# Reading a nanobody interface, swap by swap

A tryptophan sits on a loop of Immunity protein 53 from Bacillales, offering its broad ring to a site that also holds several acidic residues. This protein is our target, and the binder is a 123-residue nanobody.

Target sequence: MRKYVKLEVPEVNIHPLRITEGWKVNYNNFFEIDPRNLEPDDDCWFMFTESLLQLYHEKSSITLDLGWNLDISPDGNYLVWIIKNMDWENPIHEFTSDNYKKVIEYIEFHLKQITFTW

Starting binder: EVQLVESGGGVVQPGGSLRLSCAASGFIFYQFGMYWYRQAAGIERELIAAIKKKGRKYYVDSVKGRFTISRDNSENTMYLQMNSLRAEDTGLYYCARDKILGGLPSSYSDLIWGQGTLVTVSS

Here is the predicted structure of the unmutated complex.
Amino acid sequence: MRKYVKLEVPEVNIHPLRITEGWKVNYNNFFEIDPRNLEPDDDCWFMFTESLLQLYHEKSSITLDLGWNLDISPDGNYLVWIIKNMDWENPIHEFTSDNYKKVIEYIEFHLKQITFTW
Amino acid sequence: EVQLVESGGGVVQPGGSLRLSCAASGFIFYQFGMYWYRQAAGIERELIAAIKKKGRKYYVDSVKGRFTISRDNSENTMYLQMNSLRAEDTGLYYCARDKILGGLPSSYSDLIWGQGTLVTVSS
């Protein structure tokens, strides 16, 4: 038997990522929320889960996966894995930061590089 | 269909050990965080351990240092090694998975569950 707990989810917008040609969006819950601007008790922390954004580039068989590494915790960080051929045991790139802008720059750089290469 | 099947429960004396397994099927196992919950008689299920898809582990204070969560993505199986067992560890142990991959949480208890495996710690 599970217990149901109702949560109030803040109304926020998805960050408008510059996703280049060839990338499929598997899901996108990467909101325009800068964790550095949030107080520890802010309801927006509920938006910070391990599965925020997943993009797949079919020609290269590359997956870009973004999440927050401590679900709903202000003590966490963004964690980006780049995975080739679905090999989640051996990601080819890893990036971690609590800096919203740096994460965006990292993601958009790799999206462009992979689109240009393939 | 998503299926989670727990095994490894049994009767053990205080101070003993058990290893629980959760066999998963019907979904891409390595993309999901996995959870262990337990339920004592007359009490709501409580989260006791979690392992996230990128390997981070979480434990509640009452089991920290005694229980170890792990996963084998090649076997689609999650484990819970339980050492130094106590009478208060008695209960049904459930494995669980997040209901929606990449979705917004609407409830902490909105998970997909196995059927449970019984652990009894008695002298």

That tryptophan is the target's W88. Numbering runs sequentially along each chain, without an antibody scheme. Every structure and binding change here is computed, not measured.

Each mutant is ranked against the incumbent, the best design so far, and its swaps carry forward only if it takes over. All swaps are in the binder's three recognition loops, CDR1 to CDR3.

## 1. Q31->N/S106->Y

Q31 in CDR1 rests on target W88, and S106 in CDR3 shares a backbone hydrogen bond with target L7. Do these swaps tend to improve or spoil binding?

Prediction: They tend to improve it, and this mutant becomes the incumbent. The shorter N31 hydrogen-bonds to target Q54, while Y106 lies against target V9. Either could supply the gain.

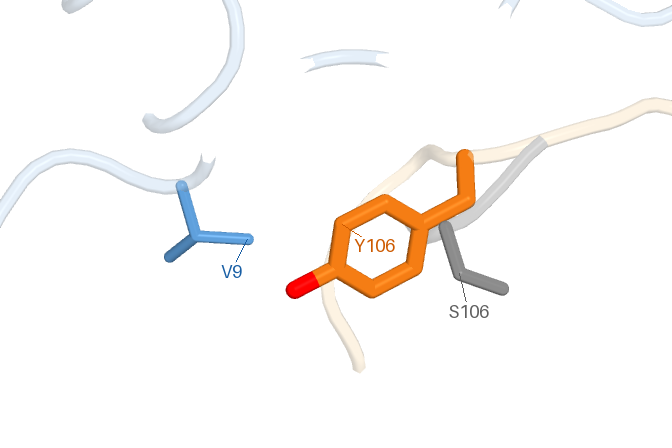
S106->Y beside target V9, with the old side chain gray, the new one orange and target residues blue. Throughout, dashed lines are the polar contacts of just the one model drawn; only those that persist from model to model count as bonds in the text.

## 2. Y30->P

Y30 in CDR1 leans on target M86 and W88. What is proline likely to do to binding?

Prediction: Likely nothing, so the incumbent stays. P30 loses target M86 but still meets W88, suggesting that an aromatic ring is optional here.

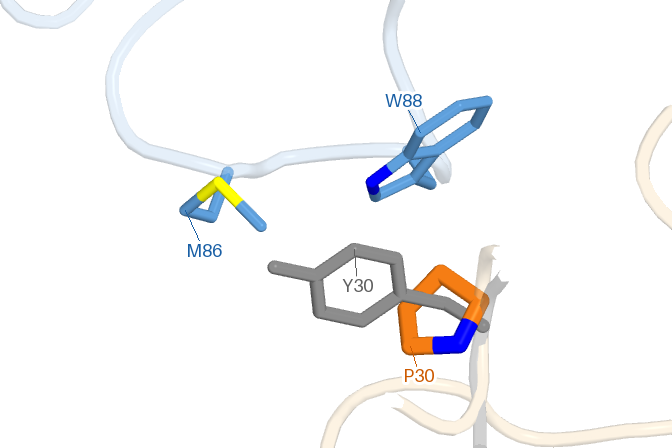
Y30->P with target M86 and W88.

## 3. R56->N/Y108->F

R56 in CDR2 touches target L70 and hydrogen-bonds to the target's N69 backbone. Y108 in CDR3 rests on target R2. Is binding preserved?

Prediction: Yes, essentially, and the incumbent stands. F108 has no lasting contact, but N56 still bonds to target N69, perhaps standing in for arginine.

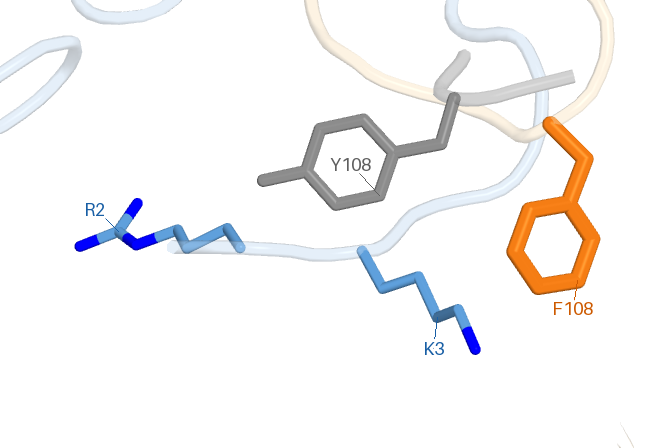
Y108->F with target R2 and K3.

## 4. G33->R/S109->Y

The backbone of G33 in CDR1 hydrogen-bonds to target E50, and S109 in CDR3 grazes target Y4. How would binding shift?

Prediction: It would likely weaken. R33 forms salt bridges with target E50 and D71, but the binder repositions, G102 loses its bond to target N29, and Y109 finds no steady partner. Making room for arginine may cost more than its charge earns.

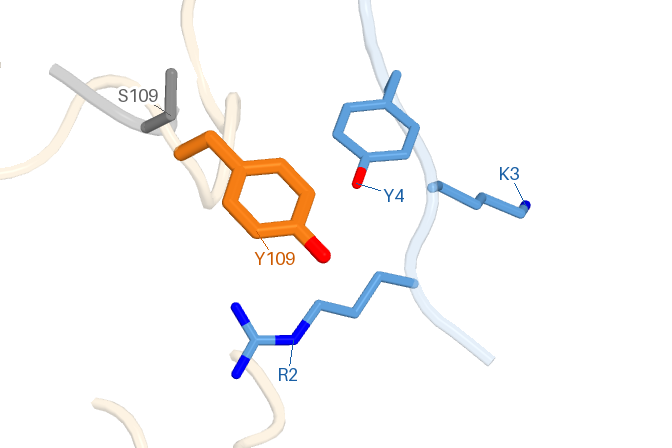
S109->Y with target R2, K3 and Y4.

## 5. K52->N

K52 in CDR2 forms salt bridges with both E50 and D71 of the target. Any binding benefit from asparagine?

Prediction: None, it is an expected liability. N52 still touches target E50 and hydrogen-bonds to target N69, but neighboring K53 and K54 shed contacts. A neutral amide probably cannot replace a lysine that engages both acids.

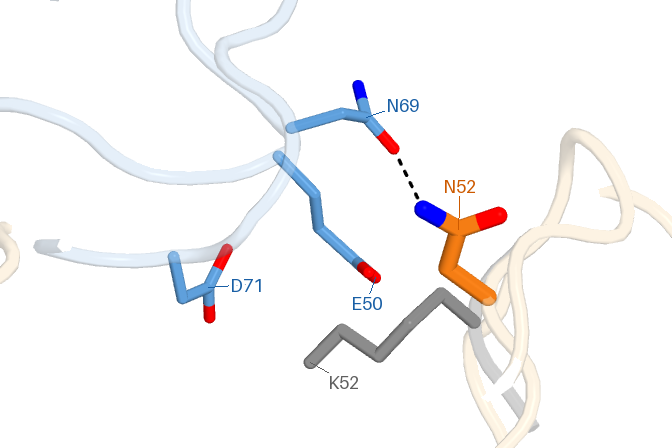
K52->N with target E50, N69 and D71.

## 6. G102->T/L104->T

In CDR3, the G102 backbone bonds to target N29, and L104 nestles against target F31 and M47. Do two threonines tend to help or hurt?

Prediction: They seem to do neither, and are not kept. T102 only brushes target N29, and T104 target M47, so the original contacts may contribute little.

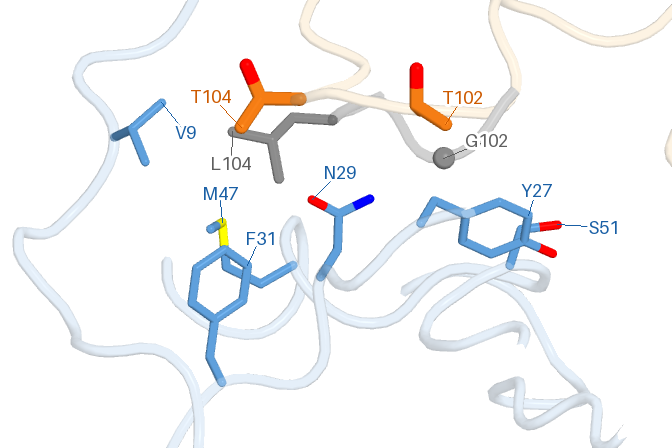
G102->T/L104->T with target V9, Y27, N29, F31, M47 and S51.

## 7. N31->Q/Y108->F

N31 hydrogen-bonds to target Q54, and Y108 sits against target R2. What is this pair likely to do to binding?

Prediction: Likely diminish it. Q31 merely skims target Q54 and W88, and F108 grazes target Y4. Since mutant 3 tolerates F108, suspicion falls on the lost hydrogen bond, though neither swap is tested alone.

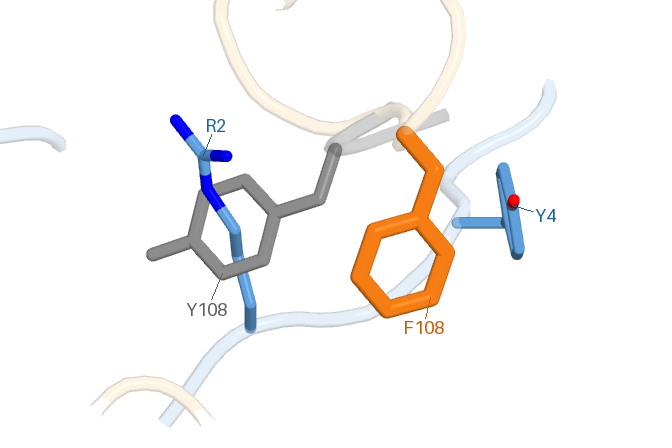
Y108->F with target R2 and Y4.

## 8. D98->P/P105->Y

In CDR3, D98 holds its negative charge near target E50, and P105 touches target F46. Is binding preserved?

Prediction: Preserved and improved, giving a new incumbent. Neither new residue makes steady contact, but the binder shifts and L104 reaches target F46. Relief of charge repulsion is a plausible cause, as is a reshaped loop.

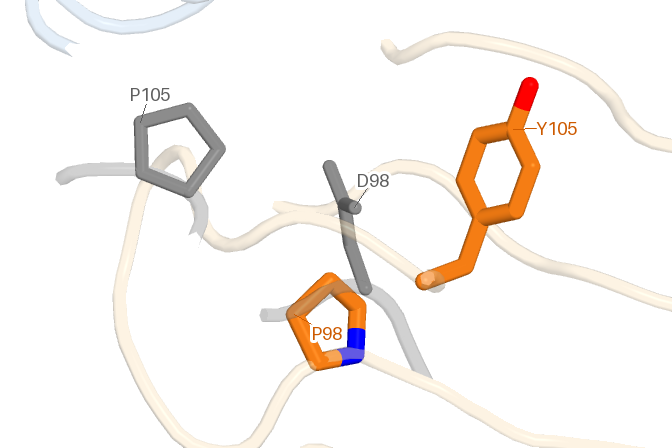
D98->P/P105->Y, with the old binder overlaid on the new pose and no target residue near enough to draw.

## 9. K52->Y/L101->V

K52 pairs with target E50 and D71, while L101 in CDR3 rests on target Y27. How would binding respond?

Prediction: It would probably weaken. Both new residues keep those neighbors, but the salt bridges vanish and K54 loses its hydrogen bonds to the target backbone. As in mutant 5, losing the double charge pairing is the likely cost.

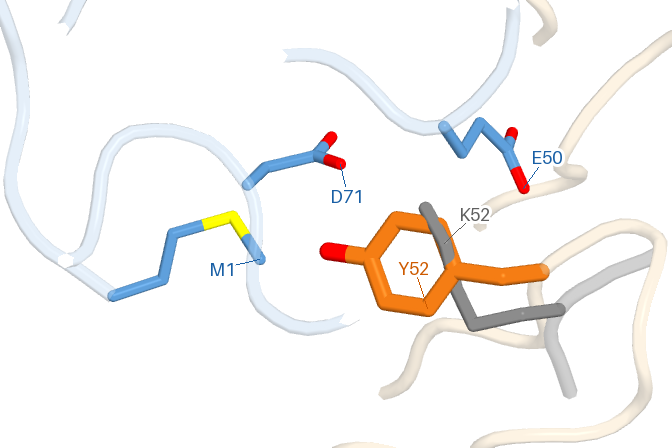
K52->Y with target M1, E50 and D71.

## 10. N31->L/F32->I

In CDR1, N31 bonds to target Q54 and F32 lightly brushes target E50. Any benefit from two aliphatic side chains?

Prediction: None, they are a severe liability in the model. The binder cannot be placed reliably, so new contacts are unknown. Leucine cannot make asparagine's hydrogen bond, and F32 may help shape the loop.

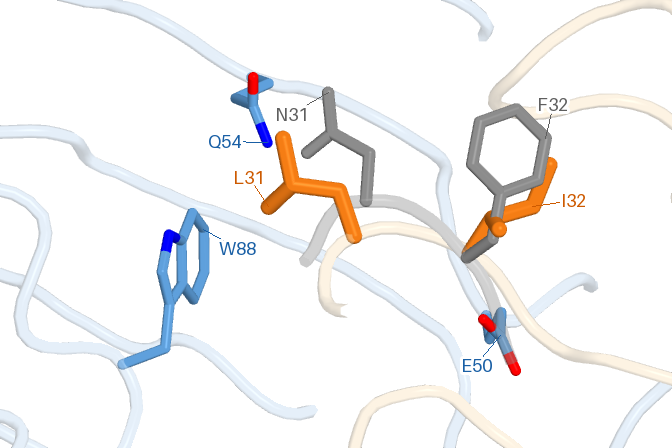
N31->L/F32->I with target E50, Q54 and W88.

## 11. K53->I/K54->H

Both CDR2 lysines form salt bridges with target D65. K53 also hydrogen-bonds to target Y27, E50 and S51, while K54 lies along target L79, W81 and W88. Does replacing them tend to improve or spoil binding?

Prediction: It tends to spoil it badly, leaving no trustworthy pose. Lysine's long carbon stem and charged tip probably suit this mix of rings and acids, and neither replacement offers both.

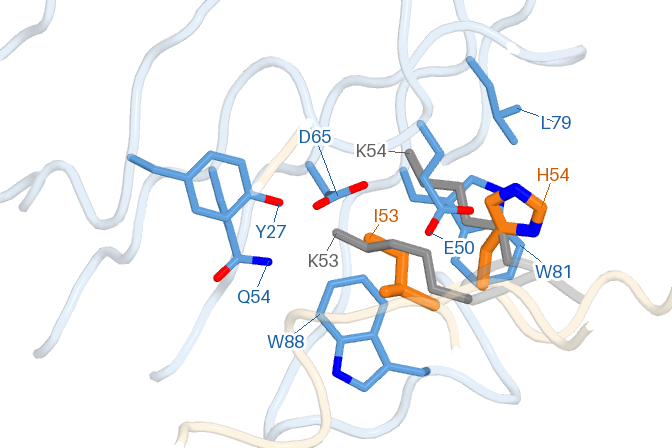
K53->I/K54->H with target Y27, E50, Q54, D65, L79, W81 and W88.

## 12. K52->F/G102->K

K52 bridges target E50 and D71, and G102 grazes target T49 and S51. What are these swaps likely to do to binding?

Prediction: Likely diminish it sharply. In a shifted pose, F52 presses on target M1, E50 and D71, while K102 scarcely reaches target N29. Net charge is unchanged, so its placement may matter, as may bulk at 102.

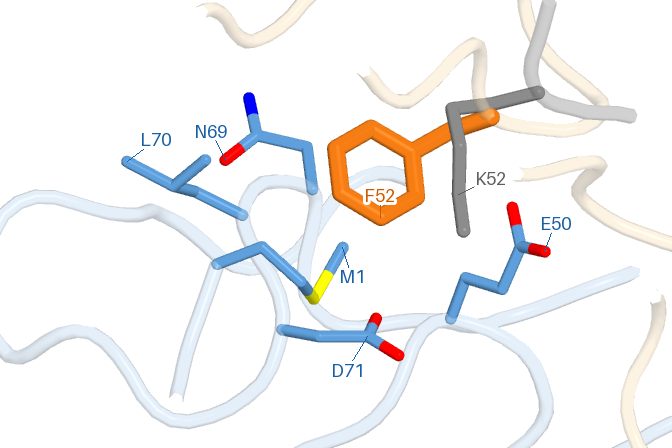
K52->F with target M1, E50, N69, L70 and D71.

## 13. K53->V/K54->Y

These lysines share target D65, and K54 also bonds to the target backbone at D65 and L79. Is binding preserved with valine and tyrosine?

Prediction: No, it is greatly reduced, and no dependable pose emerges. Hydrophobic and aromatic surface apparently cannot replace this charged network, though the two positions' shares remain unknown.

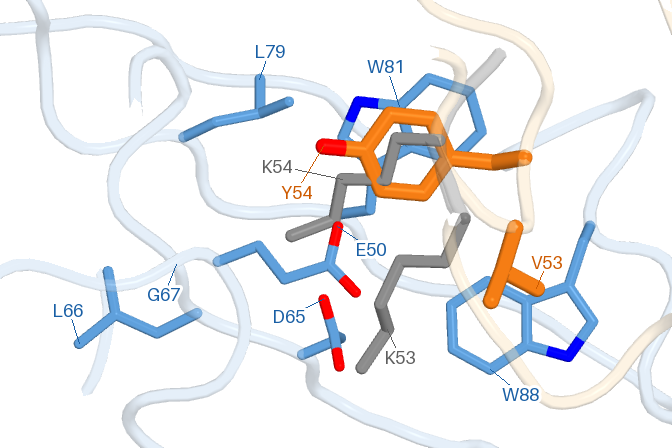
K53->V/K54->Y with target E50, D65, L66, G67, L79, W81 and W88.

## 14. Y30->L/G33->H

Y30 rests on target W88, and the G33 backbone bonds to target E50. How would binding shift?

Prediction: It would likely weaken a great deal, with the binder's placement left uncertain. Position 30 tolerates proline, whereas both mutants that enlarge G33 suffer, hinting at crowding there.

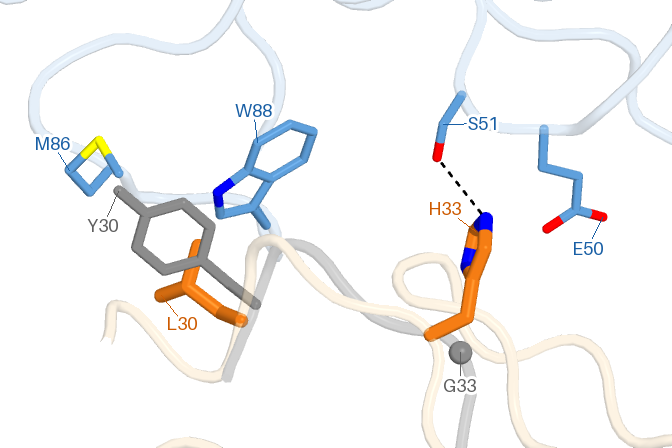
Y30->L/G33->H with target E50, S51, M86 and W88.

## 15. Y30->A/Y106->L

Y30 touches target W88, while Y106 has no steady partner in this incumbent. Any benefit from smaller side chains?

Prediction: None, the pair is a computed liability. A30 still meets target W88 and L106 skims target F46, so the contacts do not readily explain the loss.

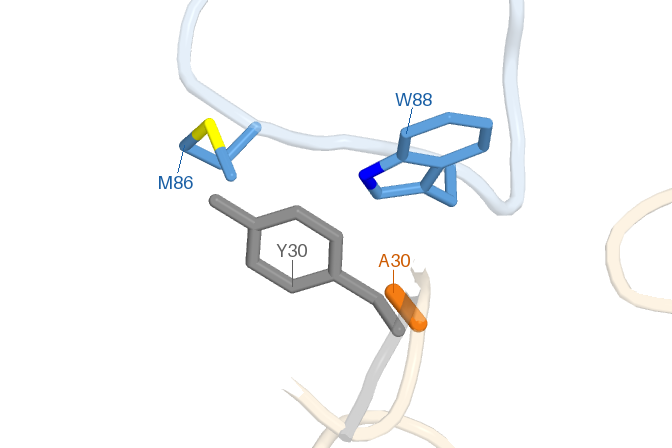
Y30->A with target M86 and W88.

## 16. R56->T/G102->D

R56 lies against target L70, and G102 just reaches target T49 and S51. Do these swaps tend to help or hurt?

Prediction: They tend to hurt. T56 bonds to target N69, and D102 fits against target T49, E50 and S51. Yet this puts an acid beside target E50, and binder D72 also approaches target E89. Repulsion may outweigh the added contact.

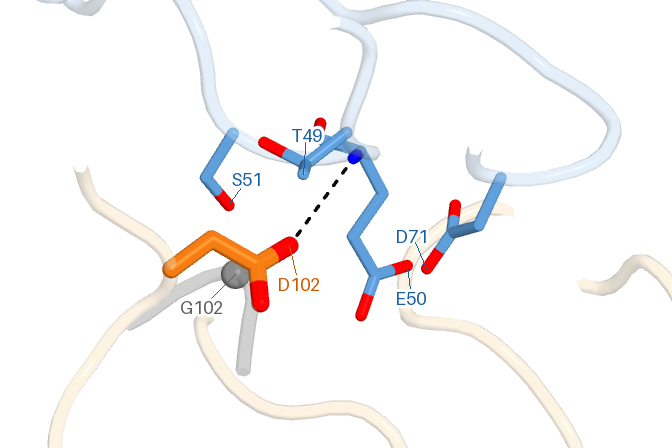
G102->D with target T49, E50, S51 and D71.

## 17. L104->N

L104 makes hydrophobic contact with target F46. What is a polar asparagine likely to do to binding?

Prediction: Likely enhance it, and this mutant takes over as incumbent. N104 has no stable target contact, but the binder resettles. R56, G102 and Y105 gain hydrogen bonds to target N69, N29 and D71 respectively, while K52 gives up its salt bridge to target E50. The benefit seems indirect, perhaps through how CDR3 sits.

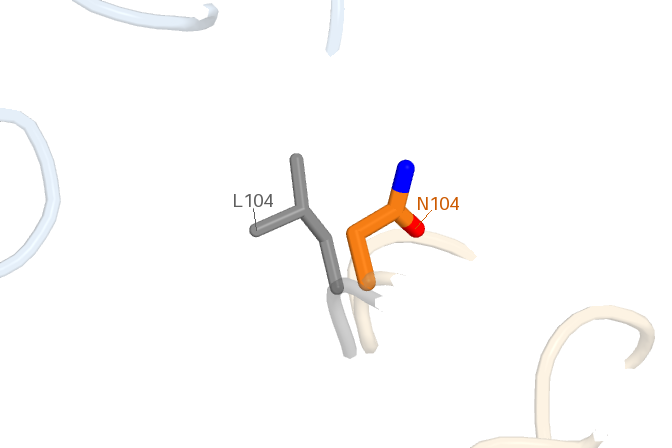
L104->N, with the old binder overlaid on the new pose and no target residue near enough to draw.

## 18. K52->P/Y106->N

K52 now touches target E50 but forms a salt bridge only with target D71. Y106 lies against target F46 and I72, bonding to the former's backbone. Is binding preserved?

Prediction: Yes, essentially, and the incumbent stays. P52 still touches target E50, while N106 only grazes tyrosine's former partners. Lysine may matter less once it bridges just one acid, or new contacts between R56 and target N69 may compensate.

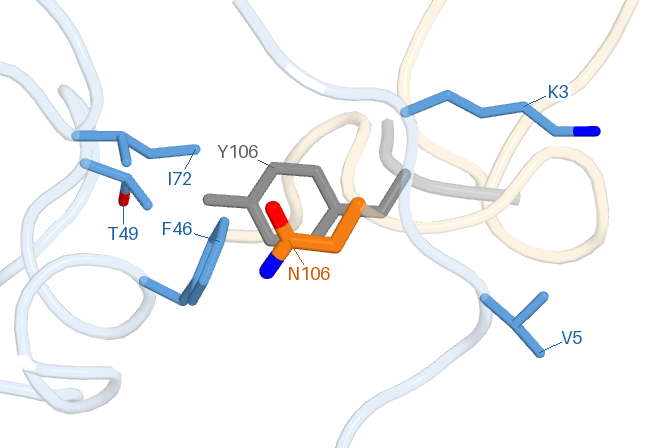
Y106->N with target K3, V5, F46, T49 and I72.

## What this target wants

The best design is mutant 17, carrying Q31->N/D98->P/L104->N/P105->Y/S106->Y. It is predicted to bind far better than the start, with a confidently modelled interface.

Final binder: EVQLVESGGGVVQPGGSLRLSCAASGFIFYNFGMYWYRQAAGIERELIAAIKKKGRKYYVDSVKGRFTISRDNSENTMYLQMNSLRAEDTGLYYCARPKILGGNYYSYSDLIWGQGTLVTVSS

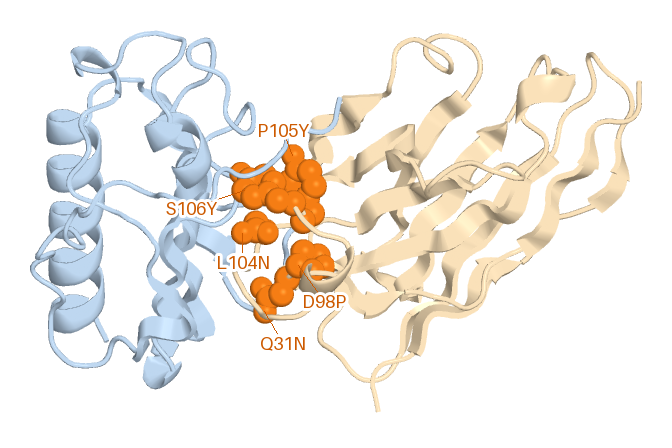
The final complex, with the target pale blue, the binder pale orange and side chains that differ from the start as orange spheres.

Above all, the predictions favor lysines at binder positions 53 and 54, meeting target D65 and the aromatic rings nearby. Lysine is also preferred at 52 when it bridges both target E50 and D71, though a mutant with proline there holds level in the final background.

In CDR1, they favor asparagine at 31 for target Q54 and glycine at 33 beside target E50, while 30 accepts tyrosine or proline against target W88. In CDR3, asparagine beats leucine at 104. Tyrosines at 105 and 106 end up hydrogen-bonding to target D71 and F46, though neither is tested alone.

The features to avoid, inferred mostly from paired swaps, are acids near target E50, bulk at binder position 33, and uncharged replacements for the K53 and K54 pair.